Client: Which surface does the binder cover on this ferritin-like domain-containing protein from Roseobacteraceae?

Consultant: A mostly helical face, where nonpolar side chains lie among charged ones. All structures and binding effects here are computed predictions, not measurements.

Client: The target sequence is MKQRAALCDALCHVLGNTCRMARTTKSYEWNVEGPGAEVARQCFREQARELDDIIDPIAKQVLSLGLRPVLDYSDGVVLINPPTAHDIPELSNMVSTLRRGHKQAALSVSAALDVARDADEMPAVGFLGAMITVHRLHRHRLSLLILENR

The starting minibinder, our initial parent sequence, is MSKEEENYRISAKILEKTLISMLKFLIKNKGKSPKEAVSQAIKVFDEITKDEDFPGFGKEERDEILEALYSLKKELS

Backbone model:
Amino acid sequence: MKQRAALCDALCHVLGNTCRMARTTKSYEWNVEGPGAEVARQCFREQARELDDIIDPIAKQVLSLGLRPVLDYSDGVVLINPPTAHDIPELSNMVSTLRRGHKQAALSVSAALDVARDADEMPAVGFLGAMITVHRLHRHRLSLLILENR
Amino acid sequence: MSKEEENYRISAKILEKTLISMLKFLIKNKGKSPKEAVSQAIKVFDEITKDEDFPGFGKEERDEILEALYSLKKELS
């Protein structure tokens, strides 16, 4: 009971973080300009879609515990007015922000994985491990996006 | 279908899609041949998943994915 509630809380944070990453990545897809923008736009499009595909599975993990998945408004993504054109970050800054976001998201998923393991919820452990791997693959591709000849 | 089987299938789909997107990027945007792209994907996947503290997969699942990538590399000329 207590371990199951702790896992639910951890999964809801992972759910919110995944939504925020997907939305930020999508916003960068819309706004990227300049040299390399075409390749970057394709990367952002694909990565946002891949993150979106994870959202329902995370919520289903919570449902399988007999609990309800709810995004906490304070922890969730809130759409705000977009910045002006002068506030749109350059591609290198977009990549840096997303790479940092994937690193932090992977740490959050890892914490949820530890909770799942302590609760002996091995199906959740396997799923969360796949998520960590996606974040690390996304982070690696983002590094390659700005590197020449790699 | 058991919860374990369903989670495995979902996890496999997610990873397959992400790896395919990576392979396409390497071929189309980094100038890699198909064999070179698969070799790089093997290296990256191995590096990302070798951490014993992190094994988000079980060792068996990781090995299955690596075996599939190695088999693909062998089939490419």

Binder Ser21 hydrogen-bonds to target Glu50, Met22 packs against target Leu137, His140 and Arg141, and Glu61 has no lasting contact. Does S21K+M22N+E61M hurt binding?

Consultant: No, it is predicted to help. Lys21 rests against target Glu50, Asn22 hydrogen-bonds to Arg141 and the Leu137 backbone, and Met61 stays clear. The new polar bonds may contribute, though no change is isolated. This mutant becomes the parent sequence.

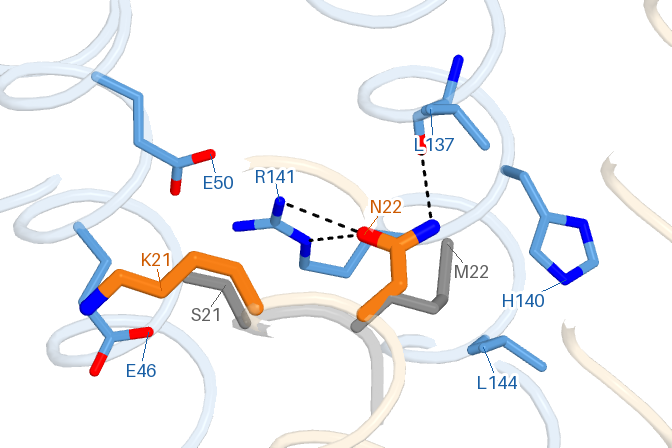
M22N and S21K near target Glu50, Leu137 and Arg141, with old side chains gray, new ones orange and target residues blue. The close-ups each come from a single predicted structure, whose polar contacts are dashed; a bond that most other predictions lack is treated as absent in the text.

Client: Binder Ile48 lies against target Arg136 and Leu137, while Pro55 grazes Arg117. Would I48W+P55L make binding worse or better?

Consultant: Worse, by prediction. Trp48 adds target His140 and Leu55 settles against Arg117, but binder Phe57 leaves target Gly129 and Ala130. The extra bulk may unseat that loop.

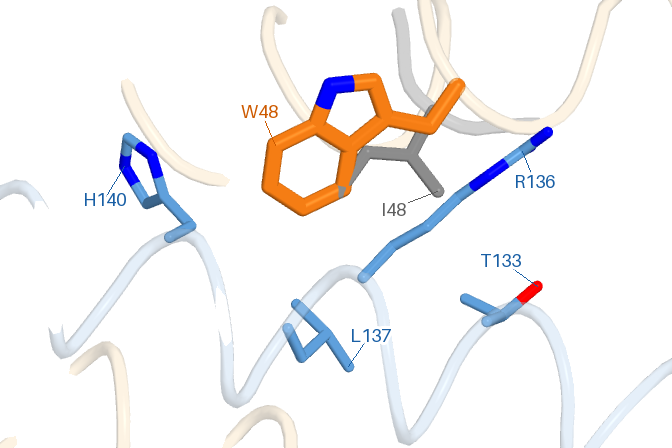
I48W beside target Arg136, Leu137 and His140.

Client: Binder Leu15 contacts target Ala130 and Thr133, and Lys32 brushes Arg150. Is binding enhanced by L15G+K32I?

Consultant: No, predicted binding is greatly diminished. Neither new residue holds a contact, and binder Asn7 loses its hydrogen bonds to the target. Glycine probably leaves a cavity and loosens the helix.

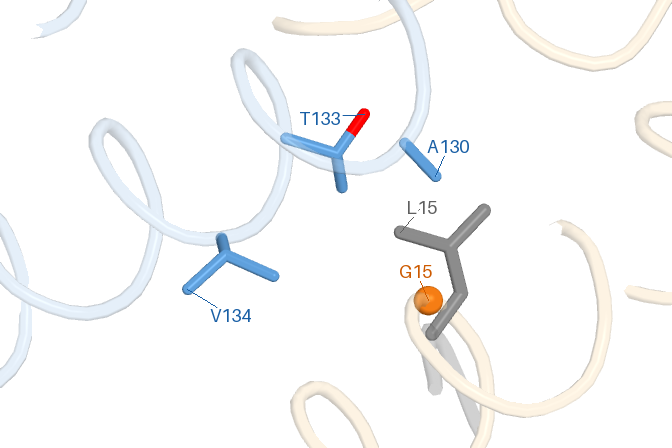
L15G beside target Ala130, Thr133 and Val134.

Client: Next to Leu15, binder Leu19 touches target Leu137. Up, down or flat after L15R+L19R?

Consultant: Far down in the prediction, with no reliable bound arrangement. Burying two long, charged side chains against a largely nonpolar patch is probably too costly.

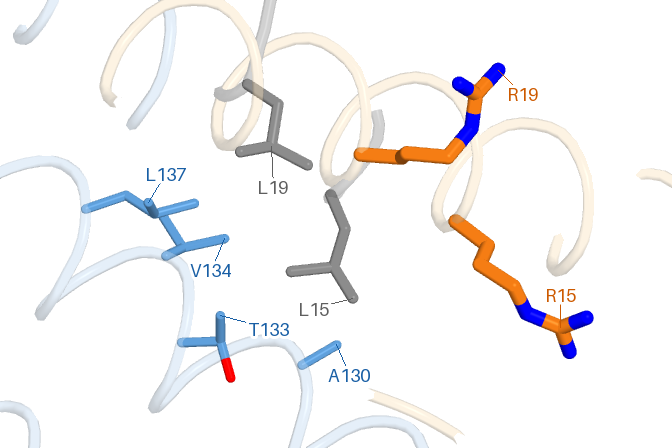
L15R and L19R laid onto the earlier pose, near target Ala130, Thr133 and Leu137.

Client: Binder Asn22 bonds to target Leu137 and Arg141, and Ile48 meets Arg136 and Leu137. Does N22S+I48Y hurt?

Consultant: Yes, predicted binding suffers badly. Ser22 hardly reaches target Arg141, and Tyr48 keeps Arg136 but loses Leu137. Serine seems too short for those bonds, and the ring may fit poorly.

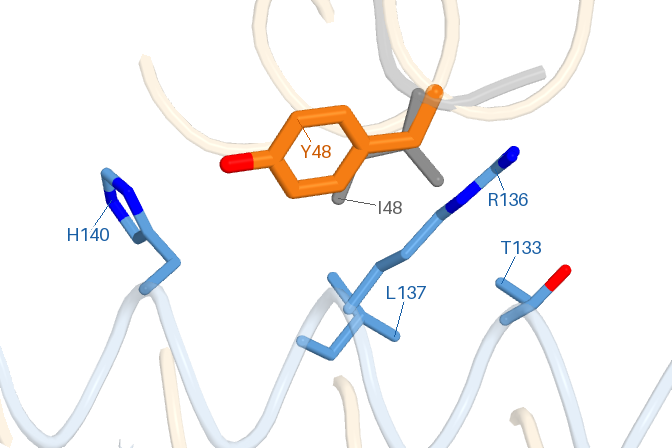
I48Y beside target Arg136 and Leu137.

Client: Binder Leu15 sits on target Ala130 and Thr133, while Glu52 has no stable partner. Would L15V+E52L be worse or better?

Consultant: Better, as modelled. Val15 keeps both contacts, and Leu52 finds target Ile132. Binder Ser11 and Thr18 also gain target Phe127 and Val134, respectively. A compact valine may let the helix settle while leucine covers a nonpolar spot. This is the new parent sequence.

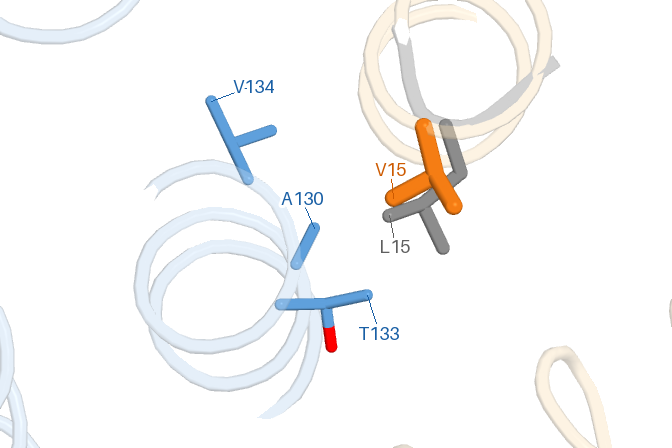
L15V beside target Ala130, Thr133 and Val134.

Client: Binder Lys30 hydrogen-bonds to the backbone of target Leu144 and Leu147, and Ile48 contacts Arg136 and Leu137. Does K30L+I48V enhance binding?

Consultant: No, the prediction is essentially unaltered. Leu30 lies against target Leu144 and Glu148, and Val48 retains isoleucine's partners. Packing may offset the lost bonds. The parent sequence stays.

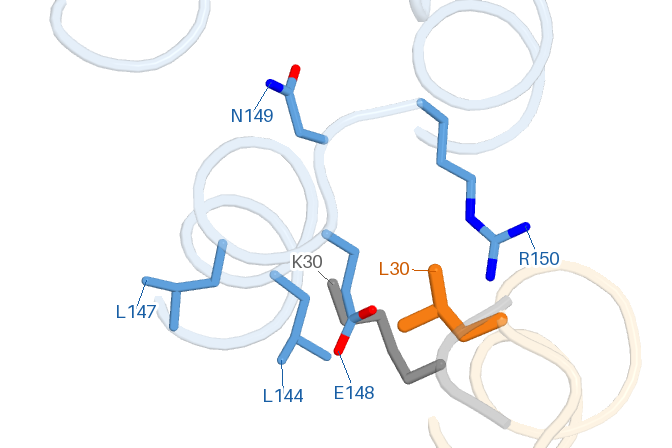
K30L near target Leu144, Leu147 and Glu148.

Client: Binder Val44 touches target His140, Phe45 touches Thr133, and Ile48 is as before. Up, down or flat for V44L+F45K+I48L?

Consultant: Down, computationally. Leu44 adds target Leu137 and Leu48 preserves its contacts, but Lys45 loses Thr133. Replacing an aromatic ring with a charge is a plausible cause.

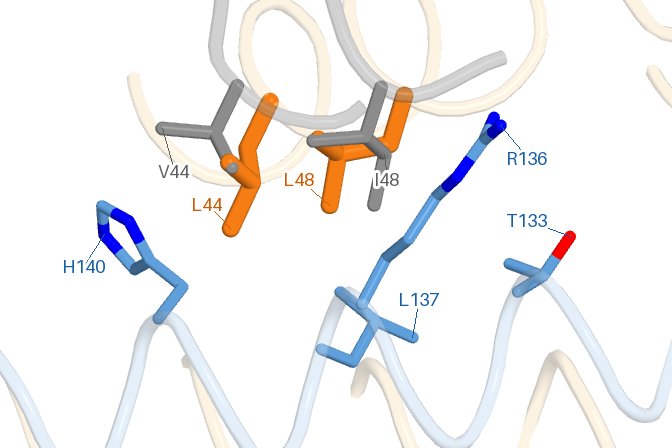
I48L and V44L near target Arg136, Leu137 and His140.

Client: Binder Phe25 nestles among target Val39, Arg141, Leu144 and Leu145, and Asn29 also touches Val39. Does F25Y+N29T hurt?

Consultant: No, predicted binding is essentially unchanged, and the parent sequence stands. Tyr25 holds all but target Val39, which Thr29 only skims. Keeping the ring apparently suffices.

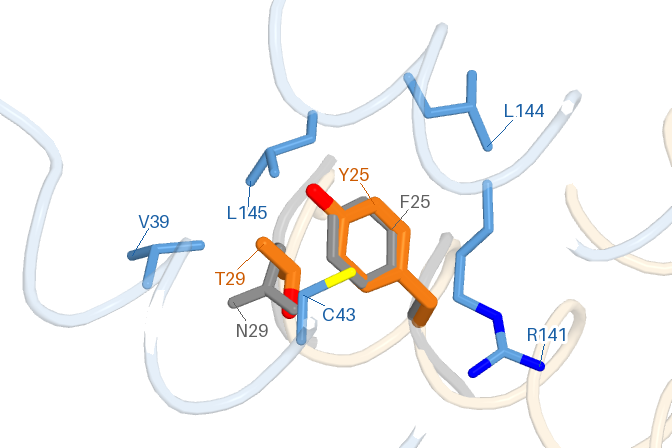
F25Y and N29T near target Val39, Arg141, Leu144 and Leu145.

Client: Binder Val15 contacts target Ala130 and Thr133, Phe45 shares Thr133, and Asp51 forms a salt bridge with Arg136. Worse or better with V15I+F45L+D51W?

Consultant: Much worse in the model, and the binder shifts. Ile15 barely reaches target Thr133, Leu45 loses it, and Trp51 just brushes Ala130. With the whole pose moving, the cause is hard to assign.

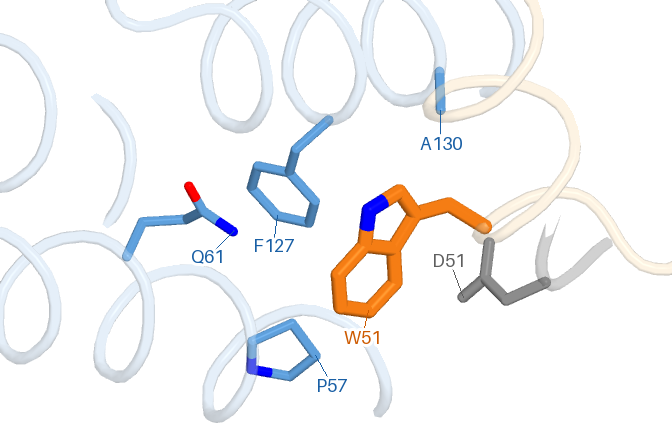
D51W, with the old binder laid onto the new pose, near target Phe127 and Ala130.

Client: Binder Ile48 and Asp51 both engage target Arg136. Is binding enhanced by I48L+D51K?

Consultant: No, it is predicted to stay about level, so we keep the parent sequence. Leu48 holds target Arg136 and Leu137, while Lys51 has no steady partner. The salt bridge looks dispensable, and Leu48 seems an unlikely culprit in the earlier triple mutant.

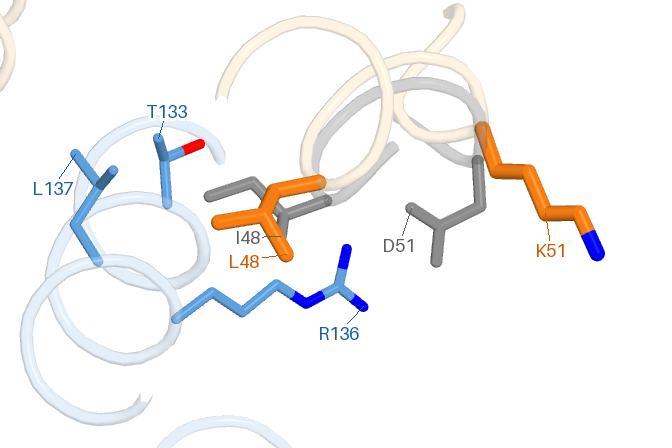
I48L and D51K near target Arg136 and Leu137.

Client: Binder Ile14 packs against target Ile54, Pro57 and Met131, Lys32 grazes Arg150, and Leu52 covers Ile132. Up, down or flat after I14G+K32L+L52D?

Consultant: Sharply down, by prediction. Gly14 scarcely touches target Val134, Leu32 still grazes Arg150, and Asp52 trades Ile132 for a salt bridge to Arg136. New polar contacts apparently cannot repay the lost hydrophobic packing.

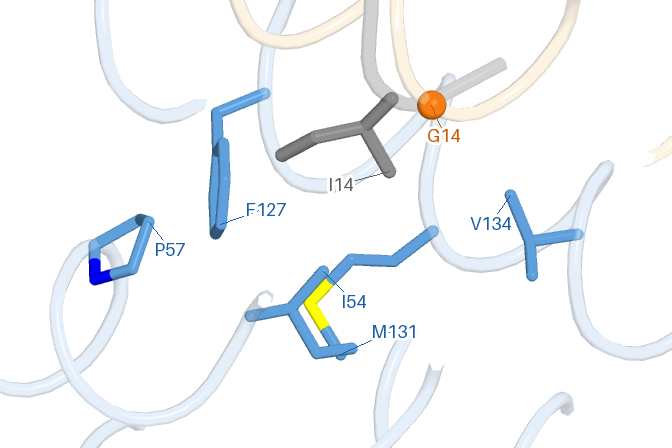
I14G near target Ile54, Pro57 and Met131.

Client: Binder Ile14, Val15 and Phe25 occupy patches around target Ile54, Ala130 and Leu144, respectively. Does I14M+V15L+F25V hurt?

Consultant: Yes, the computed loss is large. Met14 keeps target Ile54 but swaps Pro57 and Met131 for Phe127 and Ala130. Leu15 keeps its partners, while Val25 retains only Arg141. Since leucine served at 15 earlier, the missing ring or the repacking at 14 seems likelier to blame.

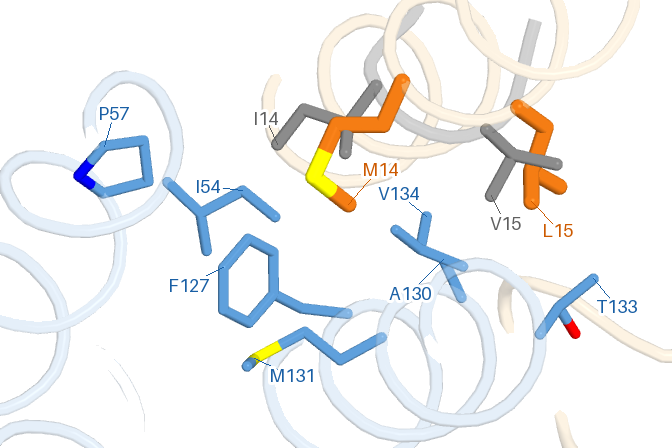
I14M and V15L near target Ile54, Phe127, Ala130 and Thr133.

Client: Binder Asn22 bonds to target Leu137 and Arg141, Lys30 to Leu144 and Leu147, and Ile48 rests on Arg136 and Leu137. Would N22I+K30L+I48V be worse or better?

Consultant: Worse, the model says. Leu30 and Val48 pack as they did earlier, and Ile22 touches Asn22's partners without hydrogen bonding. Because K30L+I48V alone is neutral, this points to N22I, probably through the loss of its polar amide.

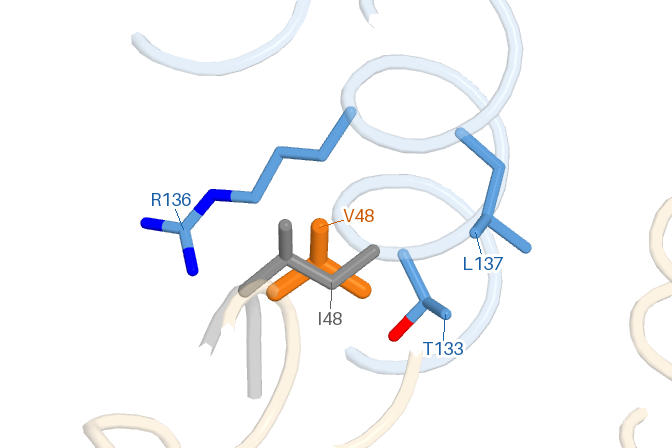
I48V beside target Arg136 and Leu137.

Client: Binder Thr18 contacts target Val134 and Leu137, its backbone bonding to Arg141, and Lys30 holds Leu144 and Leu147. Does T18A+K30L enhance binding?

Consultant: No, expected binding is about the same, leaving the parent sequence in place. Ala18 keeps those contacts, and Leu30 again meets target Leu144 and Glu148. Threonine's hydroxyl appears unnecessary.

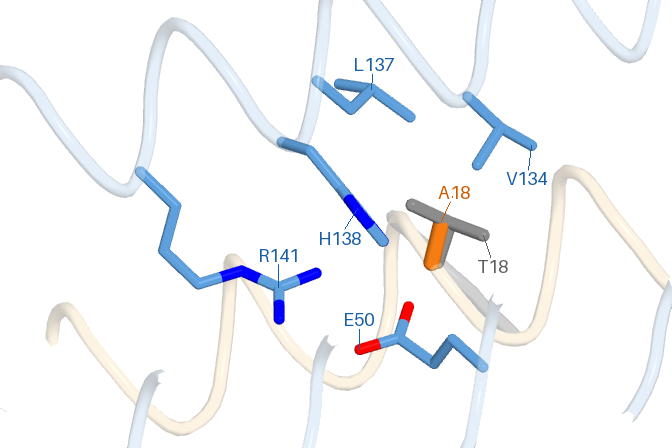
T18A near target Val134, Leu137 and Arg141.

Client: Binder Val15 touches target Ala130 and Thr133, Phe54 touches Leu113 and Val125, and Phe57 covers Gly129 and Ala130. Up, down or flat with V15A+F54L+F57I?

Consultant: Down, as predicted by the model. Ala15 only skims target Thr133 and Leu137, Leu54 moves to Gly129, and Ile57 loses contact. The smaller side chains probably leave this surface underfilled.

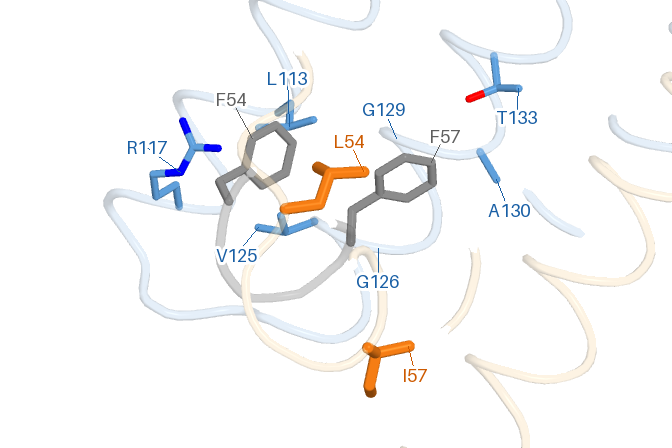
F54L and F57I near target Leu113, Val125, Gly129 and Ala130.

Client: Binder Thr18 lies on target Val134 and Leu137, and Lys21 on Glu50. Does T18A+K21N hurt?

Consultant: No, predicted binding hardly moves. Ala18 again keeps its contacts, and Asn21 hydrogen-bonds to target Glu50, suggesting that position 21 needs no positive charge. The parent sequence is retained.

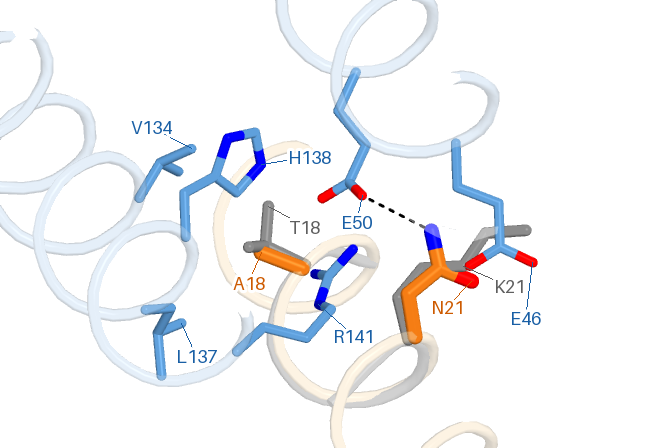
T18A and K21N near target Glu50, Val134 and Leu137.

Client: Which design is best overall, and what does this target want?

Consultant: The design carrying L15V+S21K+M22N+E52L+E61M, which is predicted to bind better than the start through a confidently modelled interface.

Its sequence is MSKEEENYRISAKIVEKTLIKNLKFLIKNKGKSPKEAVSQAIKVFDEITKDLDFPGFGKEMRDEILEALYSLKKELS

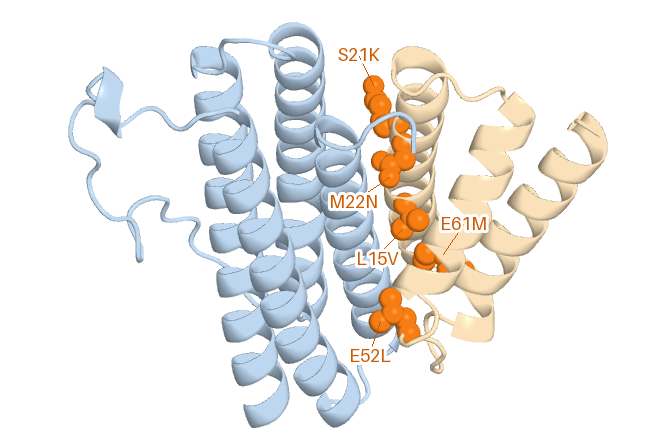
The final complex, target pale blue and binder pale orange, with side chains that differ from the start as orange spheres.

Consultant: The predictions favor a closely fitted nonpolar core on the binder's first helix: Ile14 against target Ile54, Pro57 and Met131, Val15 against Ala130 and Thr133, and Leu19 against Leu137. They also favor binder Asn22 for hydrogen bonding near target Arg141, and an aromatic ring at 25 against Leu144 and Leu145.

Further along the binder, they favor a medium aliphatic residue at 48, leucine at 52 over target Ile132, and phenylalanines at 45, 54 and 57. Binder positions 18, 21, 29, 30 and 51 tolerate the alternatives seen in the neutral mutants.

They disfavor glycine or charge in the core, large rings at 48, and shrinking the aromatic side chains. Because every mutant combines changes, most of these individual preferences remain inferences.